Researcher: The target is a helix-turn-helix protein with this sequence: MLRCVFIKLREVHIDTDSMLRYDYKEFSAALGKRVKLMRKERGLTLRALVVQHGFHLTQIQRIEKGDGVSVPTLLRIAEVFQIPVEKLIAGLGLVEGGGSRSKSSKK

The starting design is a 65-residue minibinder: MEMIKRNIRRATRRAVETGTKAAERAFDALFDEVMGELPDEKEHEEIAAVYVEGIRLIFEAKANQ

Backbone model:
């Protein structure tokens, strides 16, 4: 015999204004800034990434410019920074809910 | 473009000739500045090649000390 949780069922509905939404361009731009910030905090130069960690120069430039990154390269960056990848990407790309009309955060 | 390449080569030469950490930091700072301003195209490849050559020359100069 199945019992319904009335309070949960009646009040559980997705509020579209509060739904998690991601924007890849926003994610990539914010990731580039975070990578640059974390690199500088650790005293890592772009030269060190090329010489000591085997990155291509244009690869690093594209990442820090905000043009995006492959998952394998994202994992390599996390390894260089010695942090879990979930910490590297925490909170990035998240946008407030609402329709496409909310581009400028006007609500 | 040619001015950017000249600036990179100048910073490279200063780091090679002086051998100081201050000159190396200036090279690295210029690198950070320039890389943030370029489009991701053939211009980037040409500028990147000049930086890679600079990296190599600095490495070789340090190895000779």

Modeller: All the structures and changes in binding here are predictions, not measurements.

Researcher: What's the verdict on H44V in the binder?

Modeller: Neutral, with predicted binding about the same. The starting design has no reliable placement on the target, so there are no His44 contacts to compare. Val44, in helix 3, rests against the target's Thr58 and Gln61, but that brings no clear advantage. The starting design remains the baseline.

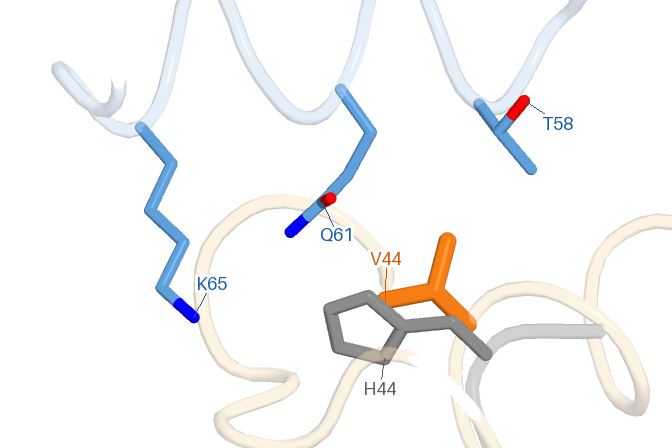
H44V, with the old side chain in gray, the new one in orange and the target's Thr58, Gln61 and Lys65 in blue. Only one of the repeated predictions is pictured each time, with dashes for its possible hydrogen bonds; only those that persist from model to model count as bonds in the text.

Researcher: Does F59E leave binding unchanged?

Modeller: No, predicted binding goes up. Phe59, in helix 3, has no dependable contacts to describe, whereas Glu59 forms a salt bridge with the target's Arg47 and lies against its Val51. Glutamate probably suits this spot because its charged tip pairs with arginine while its carbon stem can meet valine. This design becomes the baseline.

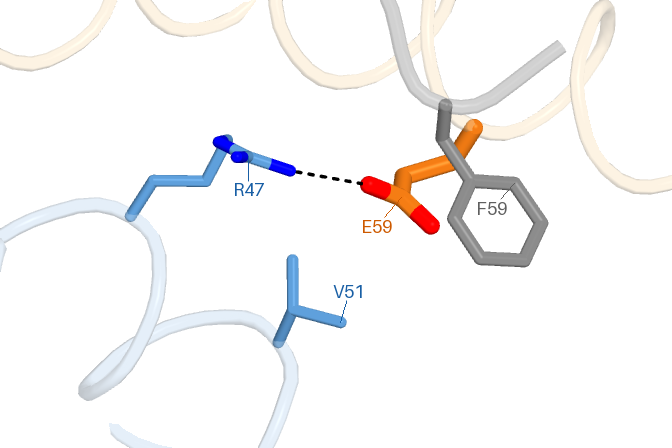
F59E beside the target's Arg47 and Val51.

Researcher: Does the F27N design bind less or more avidly than the baseline?

Modeller: Far less avidly, by prediction. Phe27, in helix 2, only grazes the target's Arg47, yet with asparagine the binder no longer has a convincing docked position. So light a contact hardly explains the loss. The ring may support the binder's own fold, and asparagine is also a poor helix former. Phe27 stays.

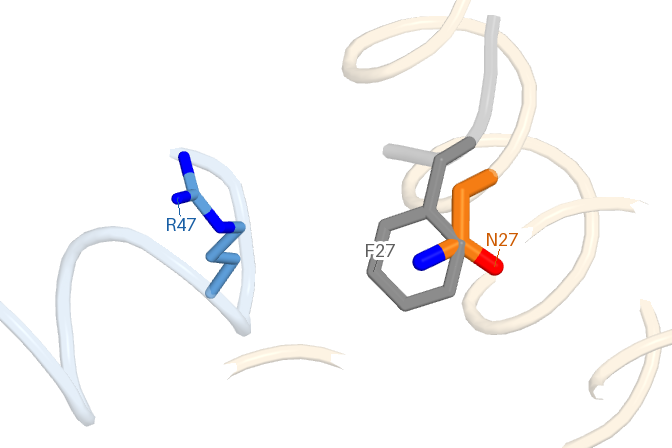
F27N with the target's Arg47.

Researcher: What is the expected affinity change for P39T?

Modeller: None to speak of. Pro39, in the loop between helices 2 and 3, brushes the target's Lys65, and threonine makes no lasting contact. The binder's Glu24 comes to rest on the target's Arg47 without evident benefit, so the baseline is unchanged.

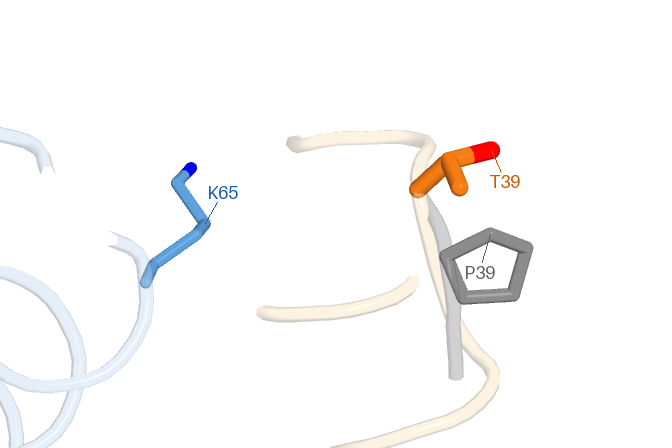
P39T with the target's Lys65.

Researcher: What's the verdict on D32S?

Modeller: Unfavourable, with weaker predicted binding. Asp32, in helix 2, forms a salt bridge with the target's Arg39, and with serine the binder's placement becomes uncertain. A short, uncharged side chain cannot keep that ion pair, which is the likely reason. Asp32 is retained.

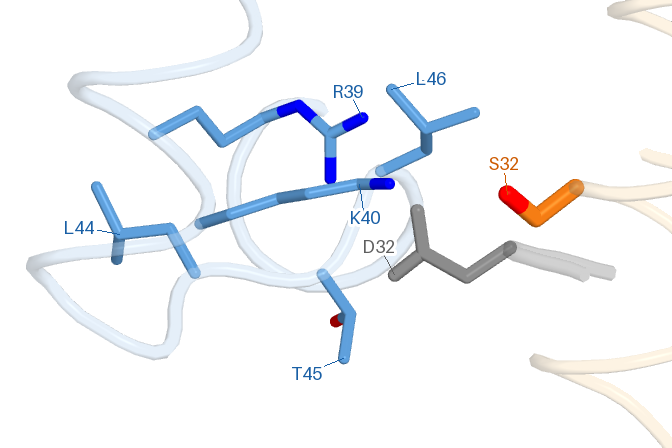
D32S with the target's Arg39, Lys40, Leu44, Thr45 and Leu46.

Researcher: Does E41R leave binding as it is?

Modeller: No, modelled binding rises. Glu41, early in helix 3, makes only glancing contact with the target's Arg62 and Lys65, and arginine has no steady partner on the target. The contacts don't explain the gain, particularly as those positive neighbours would seem to favour glutamate. E41R joins the baseline.

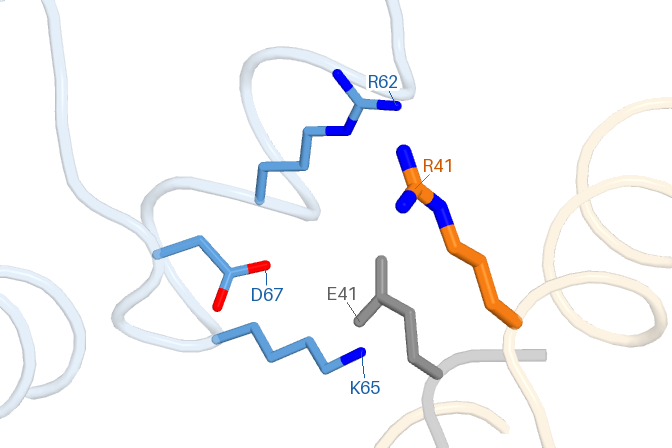
E41R with the target's Arg62, Lys65 and Asp67.

Researcher: Does F31M make the binder hold the target less or more avidly?

Modeller: More avidly, in the prediction. Phe31, in helix 2, sits against the target's Leu46 and Leu57, while Met31 keeps only Leu46. A flexible nonpolar chain may fit this leucine surface more comfortably than a rigid ring, even though it reaches less of it here. F31M is carried forward.

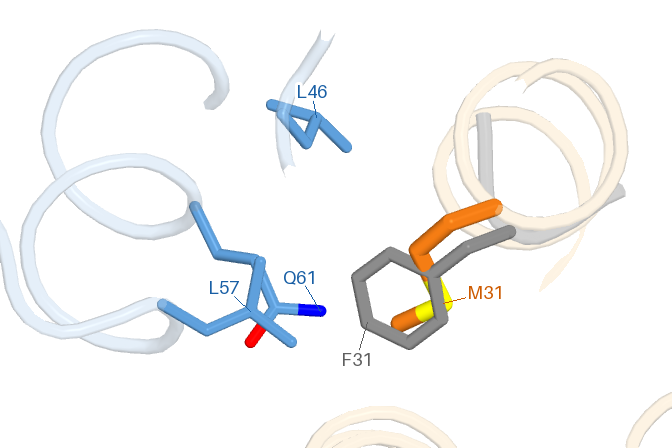
F31M with the target's Leu46, Leu57 and Gln61.

Researcher: What affinity change is expected for I55Y?

Modeller: A large decrease. Ile55, in helix 3, lies against the target's Arg47 and Val50. Tyrosine keeps those contacts and adds the target's Val51, while the binder's Met31 and Met35 also gain contacts. However, the binder's Glu59 loses that same Val51, and its Val52 leaves the target's Leu57. The bulky ring plausibly disturbs how helix 3 sits. The baseline keeps Ile55.

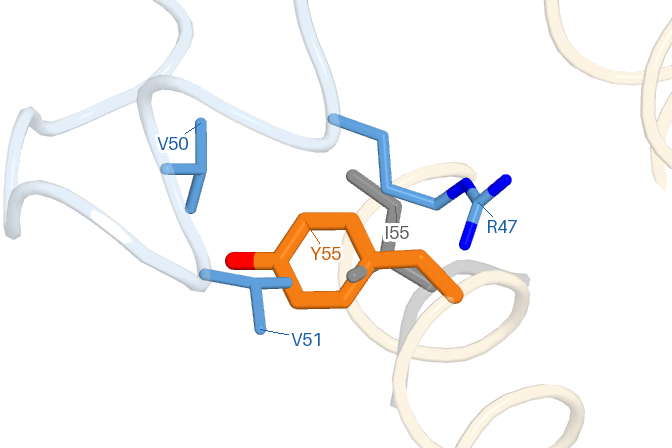
I55Y with the target's Arg47, Val50 and Val51.

Researcher: And the verdict on Y51F?

Modeller: Favourable: predicted binding improves. Either ring at this helix 3 position meets the target's Leu57. With phenylalanine, the binder's Met31 also reaches the target's Arg47 and Leu57, and the binder's Met35 reaches the target's Leu46. Removing the polar hydroxyl may let the nonpolar surfaces settle together. This is the new baseline.

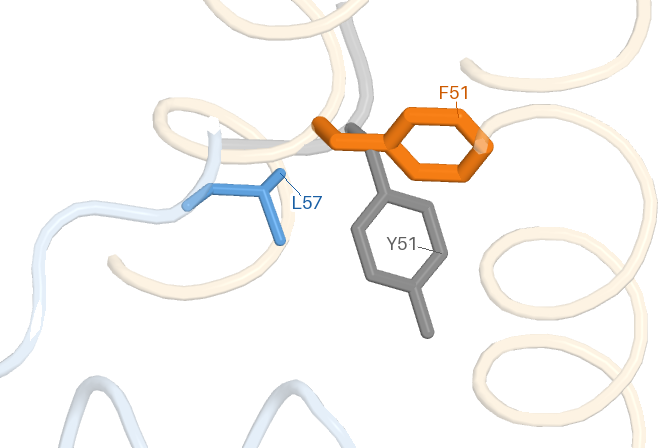
Y51F beside the target's Leu57.

Researcher: Is binding unchanged by D28E?

Modeller: No, computed binding falls sharply. Asp28, in helix 2, nestles against the target's Thr45 and Arg47 and forms a salt bridge with that arginine, and glutamate does the same. Elsewhere, the binder's Phe27 loses contact with Arg47, and its Arg41 comes close to the target's like-charged Arg62. The longer side chain may preserve the ion pair only by shifting the binder. Asp28 stays.

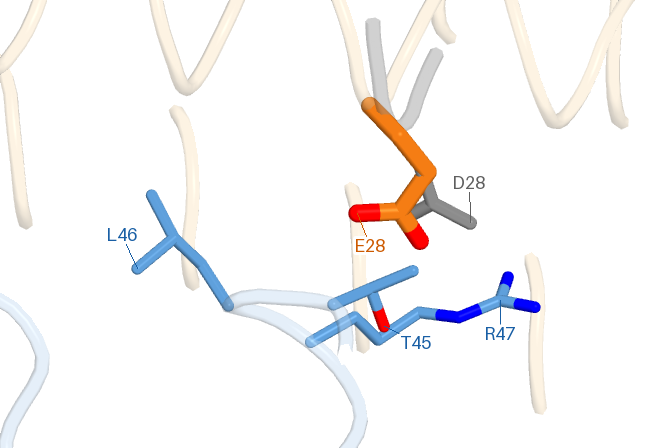
D28E with the target's Thr45, Leu46 and Arg47.

Researcher: Does the K42E design bind less or more avidly?

Modeller: About equally avidly, as modelled. Neither lysine nor glutamate at this helix 3 position keeps in touch with the target, which may be why reversing the charge matters so little. A salt bridge appears between the binder's Glu45 and the target's Arg62 without a clear gain, and the replacement is not kept.

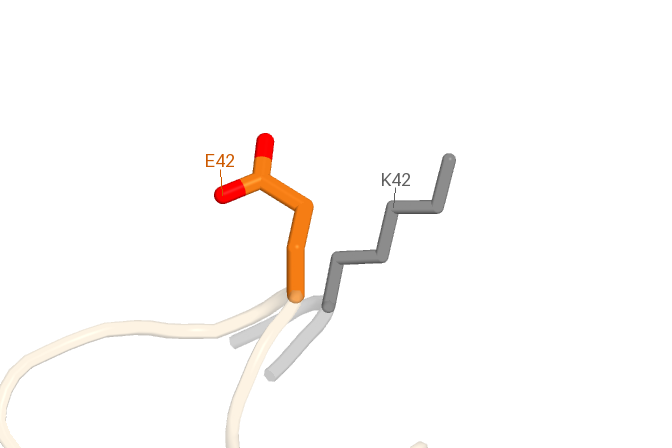
K42E, with no target residue near enough to be drawn.

Researcher: What is the expected affinity change for F27H?

Modeller: A decrease. In this baseline, Phe27 leans on the target's Arg47, whereas histidine finds no stable contact. The binder's Met31 also loses Arg47, and its Met35 loses the target's Leu46. New contacts, from the binder's Glu24 to Arg47 and a backbone hydrogen bond from its Leu38 to the target's Lys65, don't compensate. Together with F27N, this suggests that smaller, more polar side chains suit position 27 poorly. Phe27 remains.

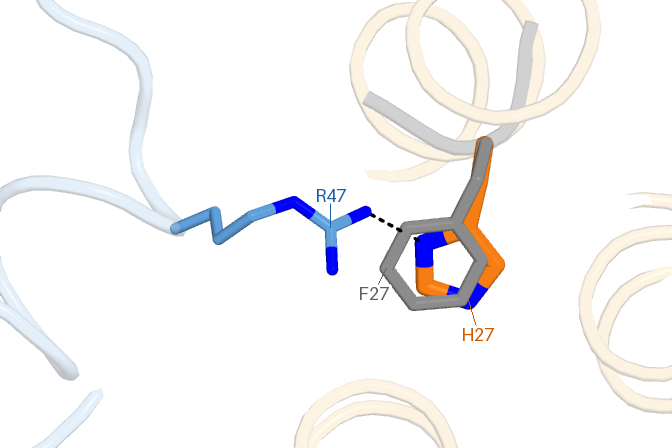
F27H with the target's Arg47.

Researcher: What's the verdict on A48L?

Modeller: Neutral. Predicted binding is essentially unchanged. Ala48, in helix 3, just skims the target's Leu57 and Thr58, and leucine presses against both. But the binder's Phe51 loses Leu57, and its Asp32 loses a salt bridge with the target's Lys40. The extra bulk seems to trade some contacts for others, so alanine stays.

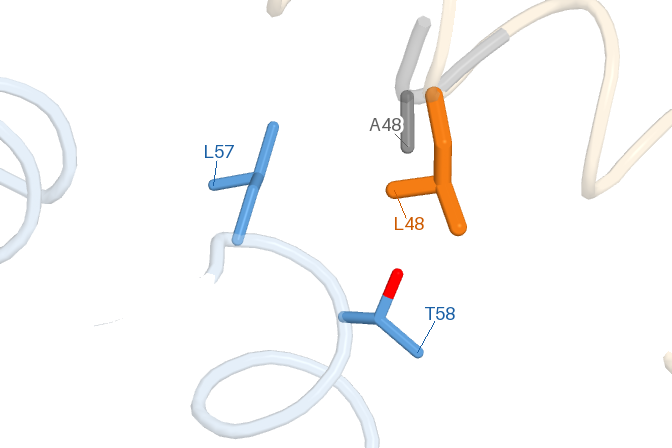
A48L with the target's Leu57 and Thr58.

Researcher: Does R41K leave binding unchanged?

Modeller: Yes, about unchanged in the prediction. Neither side chain holds a contact with the target. The earlier gain at binder position 41 may therefore come from removing glutamate or adding a positive charge, rather than from anything peculiar to arginine. The baseline keeps Arg41.

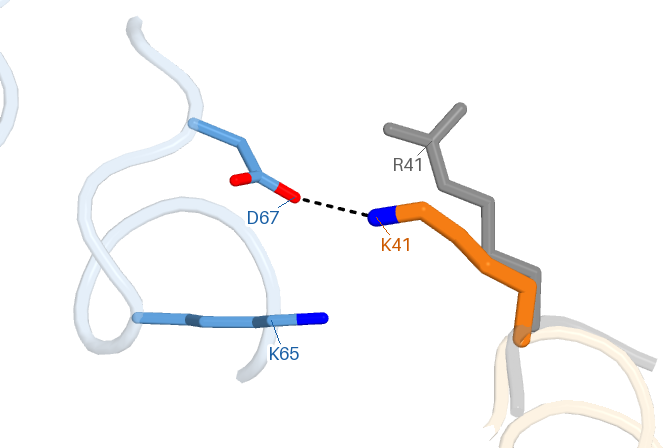
R41K with the target's Lys65 and Asp67.

Researcher: Is the D32E design a less or more avid binder than the baseline?

Modeller: It is predicted to be about as avid. Both acids form salt bridges with the target's Arg39 and Lys40. Glutamate also touches the target's Leu46, and the binder's Glu45 pairs with the target's Arg62. Set beside D32S, this suggests that charge matters more than length at position 32, unlike at position 28. Asp32 stays in the baseline.

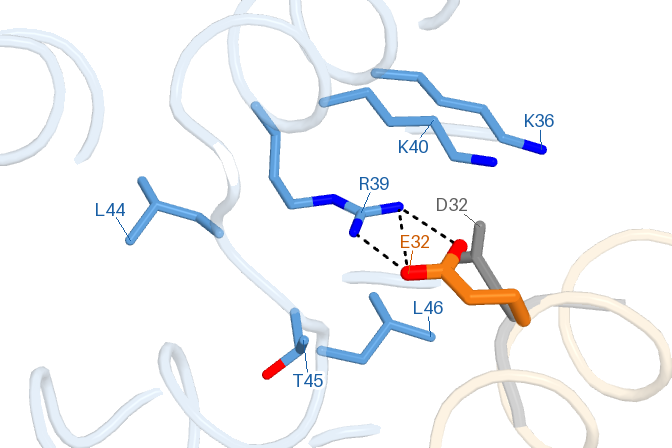
D32E with target residues including Arg39, Lys40 and Leu46.

Researcher: What affinity change is expected for P39T/H44V?

Modeller: An increase. In the binder's loop, Pro39 has no persistent contact, while Thr39 lightly touches the target's Lys65. The binder's His44 hydrogen-bonds to the target's Gln61 and rests on Lys65, while Val44 simply lies against Gln61. Backbone hydrogen bonds appear nearby, from the binder's Met35 and Leu38 to Gln61 and from its Gly36 to Lys65.

The pair may let the end of helix 2 and the loop settle against the target. Each replacement is neutral alone, though on an earlier baseline, so neither can take the credit and it is unclear whether they need each other. Both enter the baseline.

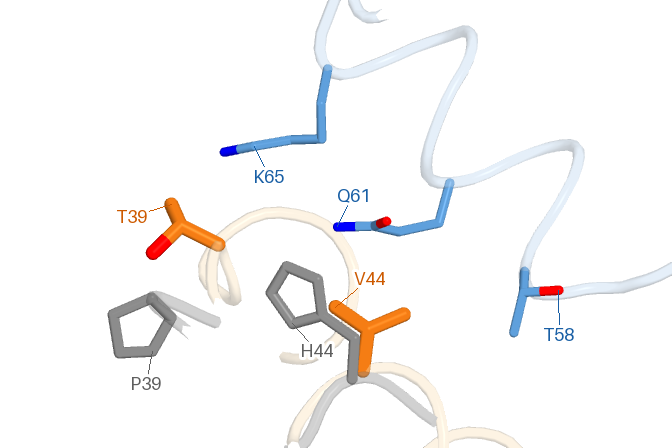
P39T/H44V with the target's Thr58, Gln61 and Lys65.

Researcher: What's the verdict on F51A?

Modeller: Neutral, with computed binding about the same. Phe51 sits against the target's Leu57, which alanine scarcely reaches, and the binder's Met31 loses the target's Leu46, Arg47 and Leu57. The contacts don't explain why this costs so little. The result does suggest that Y51F helps by removing the hydroxyl, with the ring itself dispensable. Phe51 is retained.

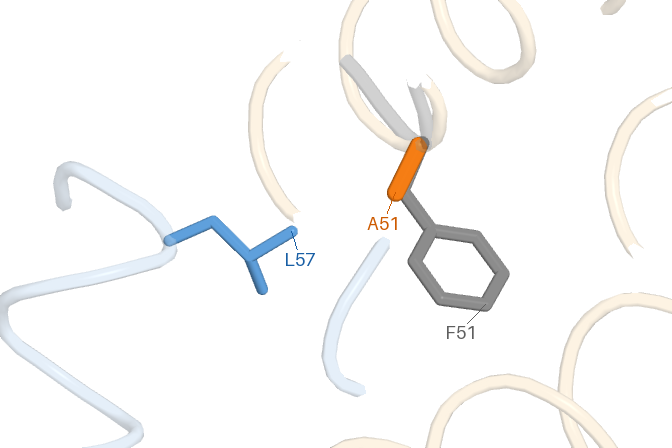
F51A beside the target's Leu57.

Researcher: Which design is best overall?

Modeller: The one carrying F31M/P39T/E41R/H44V/Y51F/F59E. It is predicted to bind far better than the starting design, and its interface is modelled with confidence. Its sequence is: MEMIKRNIRRATRRAVETGTKAAERAFDALMDEVMGELTDRKEVEEIAAVFVEGIRLIEEAKANQ

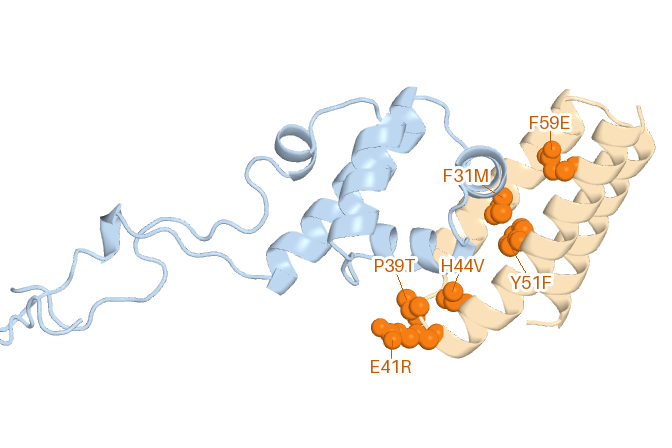
The whole final complex, with the target in pale blue, the binder in pale orange and the side chains that differ from the start as orange spheres.

Researcher: So what does this target want from a binder?

Modeller: The predictions favour acidic side chains facing its basic ones, alongside a nonpolar patch. The target's Arg47 is central: it pairs with the binder's Glu24, Asp28 and Glu59, and the binder's Phe27, Met31 and Ile55 lie against it. Binder position 28 favours the short aspartate, while position 32 accepts either acid opposite the target's Arg39 and Lys40.

The target's Leu46 and Leu57 are covered by the binder's Met31 and Met35, with its Ala48, Phe51 and Val52 also meeting Leu57. Methionine is preferred to phenylalanine at 31, while 48 and 51 tolerate small or large nonpolar side chains. Around the binder's loop, Thr39 with Val44 is favoured, accompanied by backbone hydrogen bonds to the target's Gln61 and Lys65. Binder position 41 favours arginine or lysine over glutamate, for reasons the contacts don't reveal.

On the binder, the predictions argue against smaller polar residues at 27, a longer acid at 28, losing the charge at 32, and tyrosine at 51 or 55.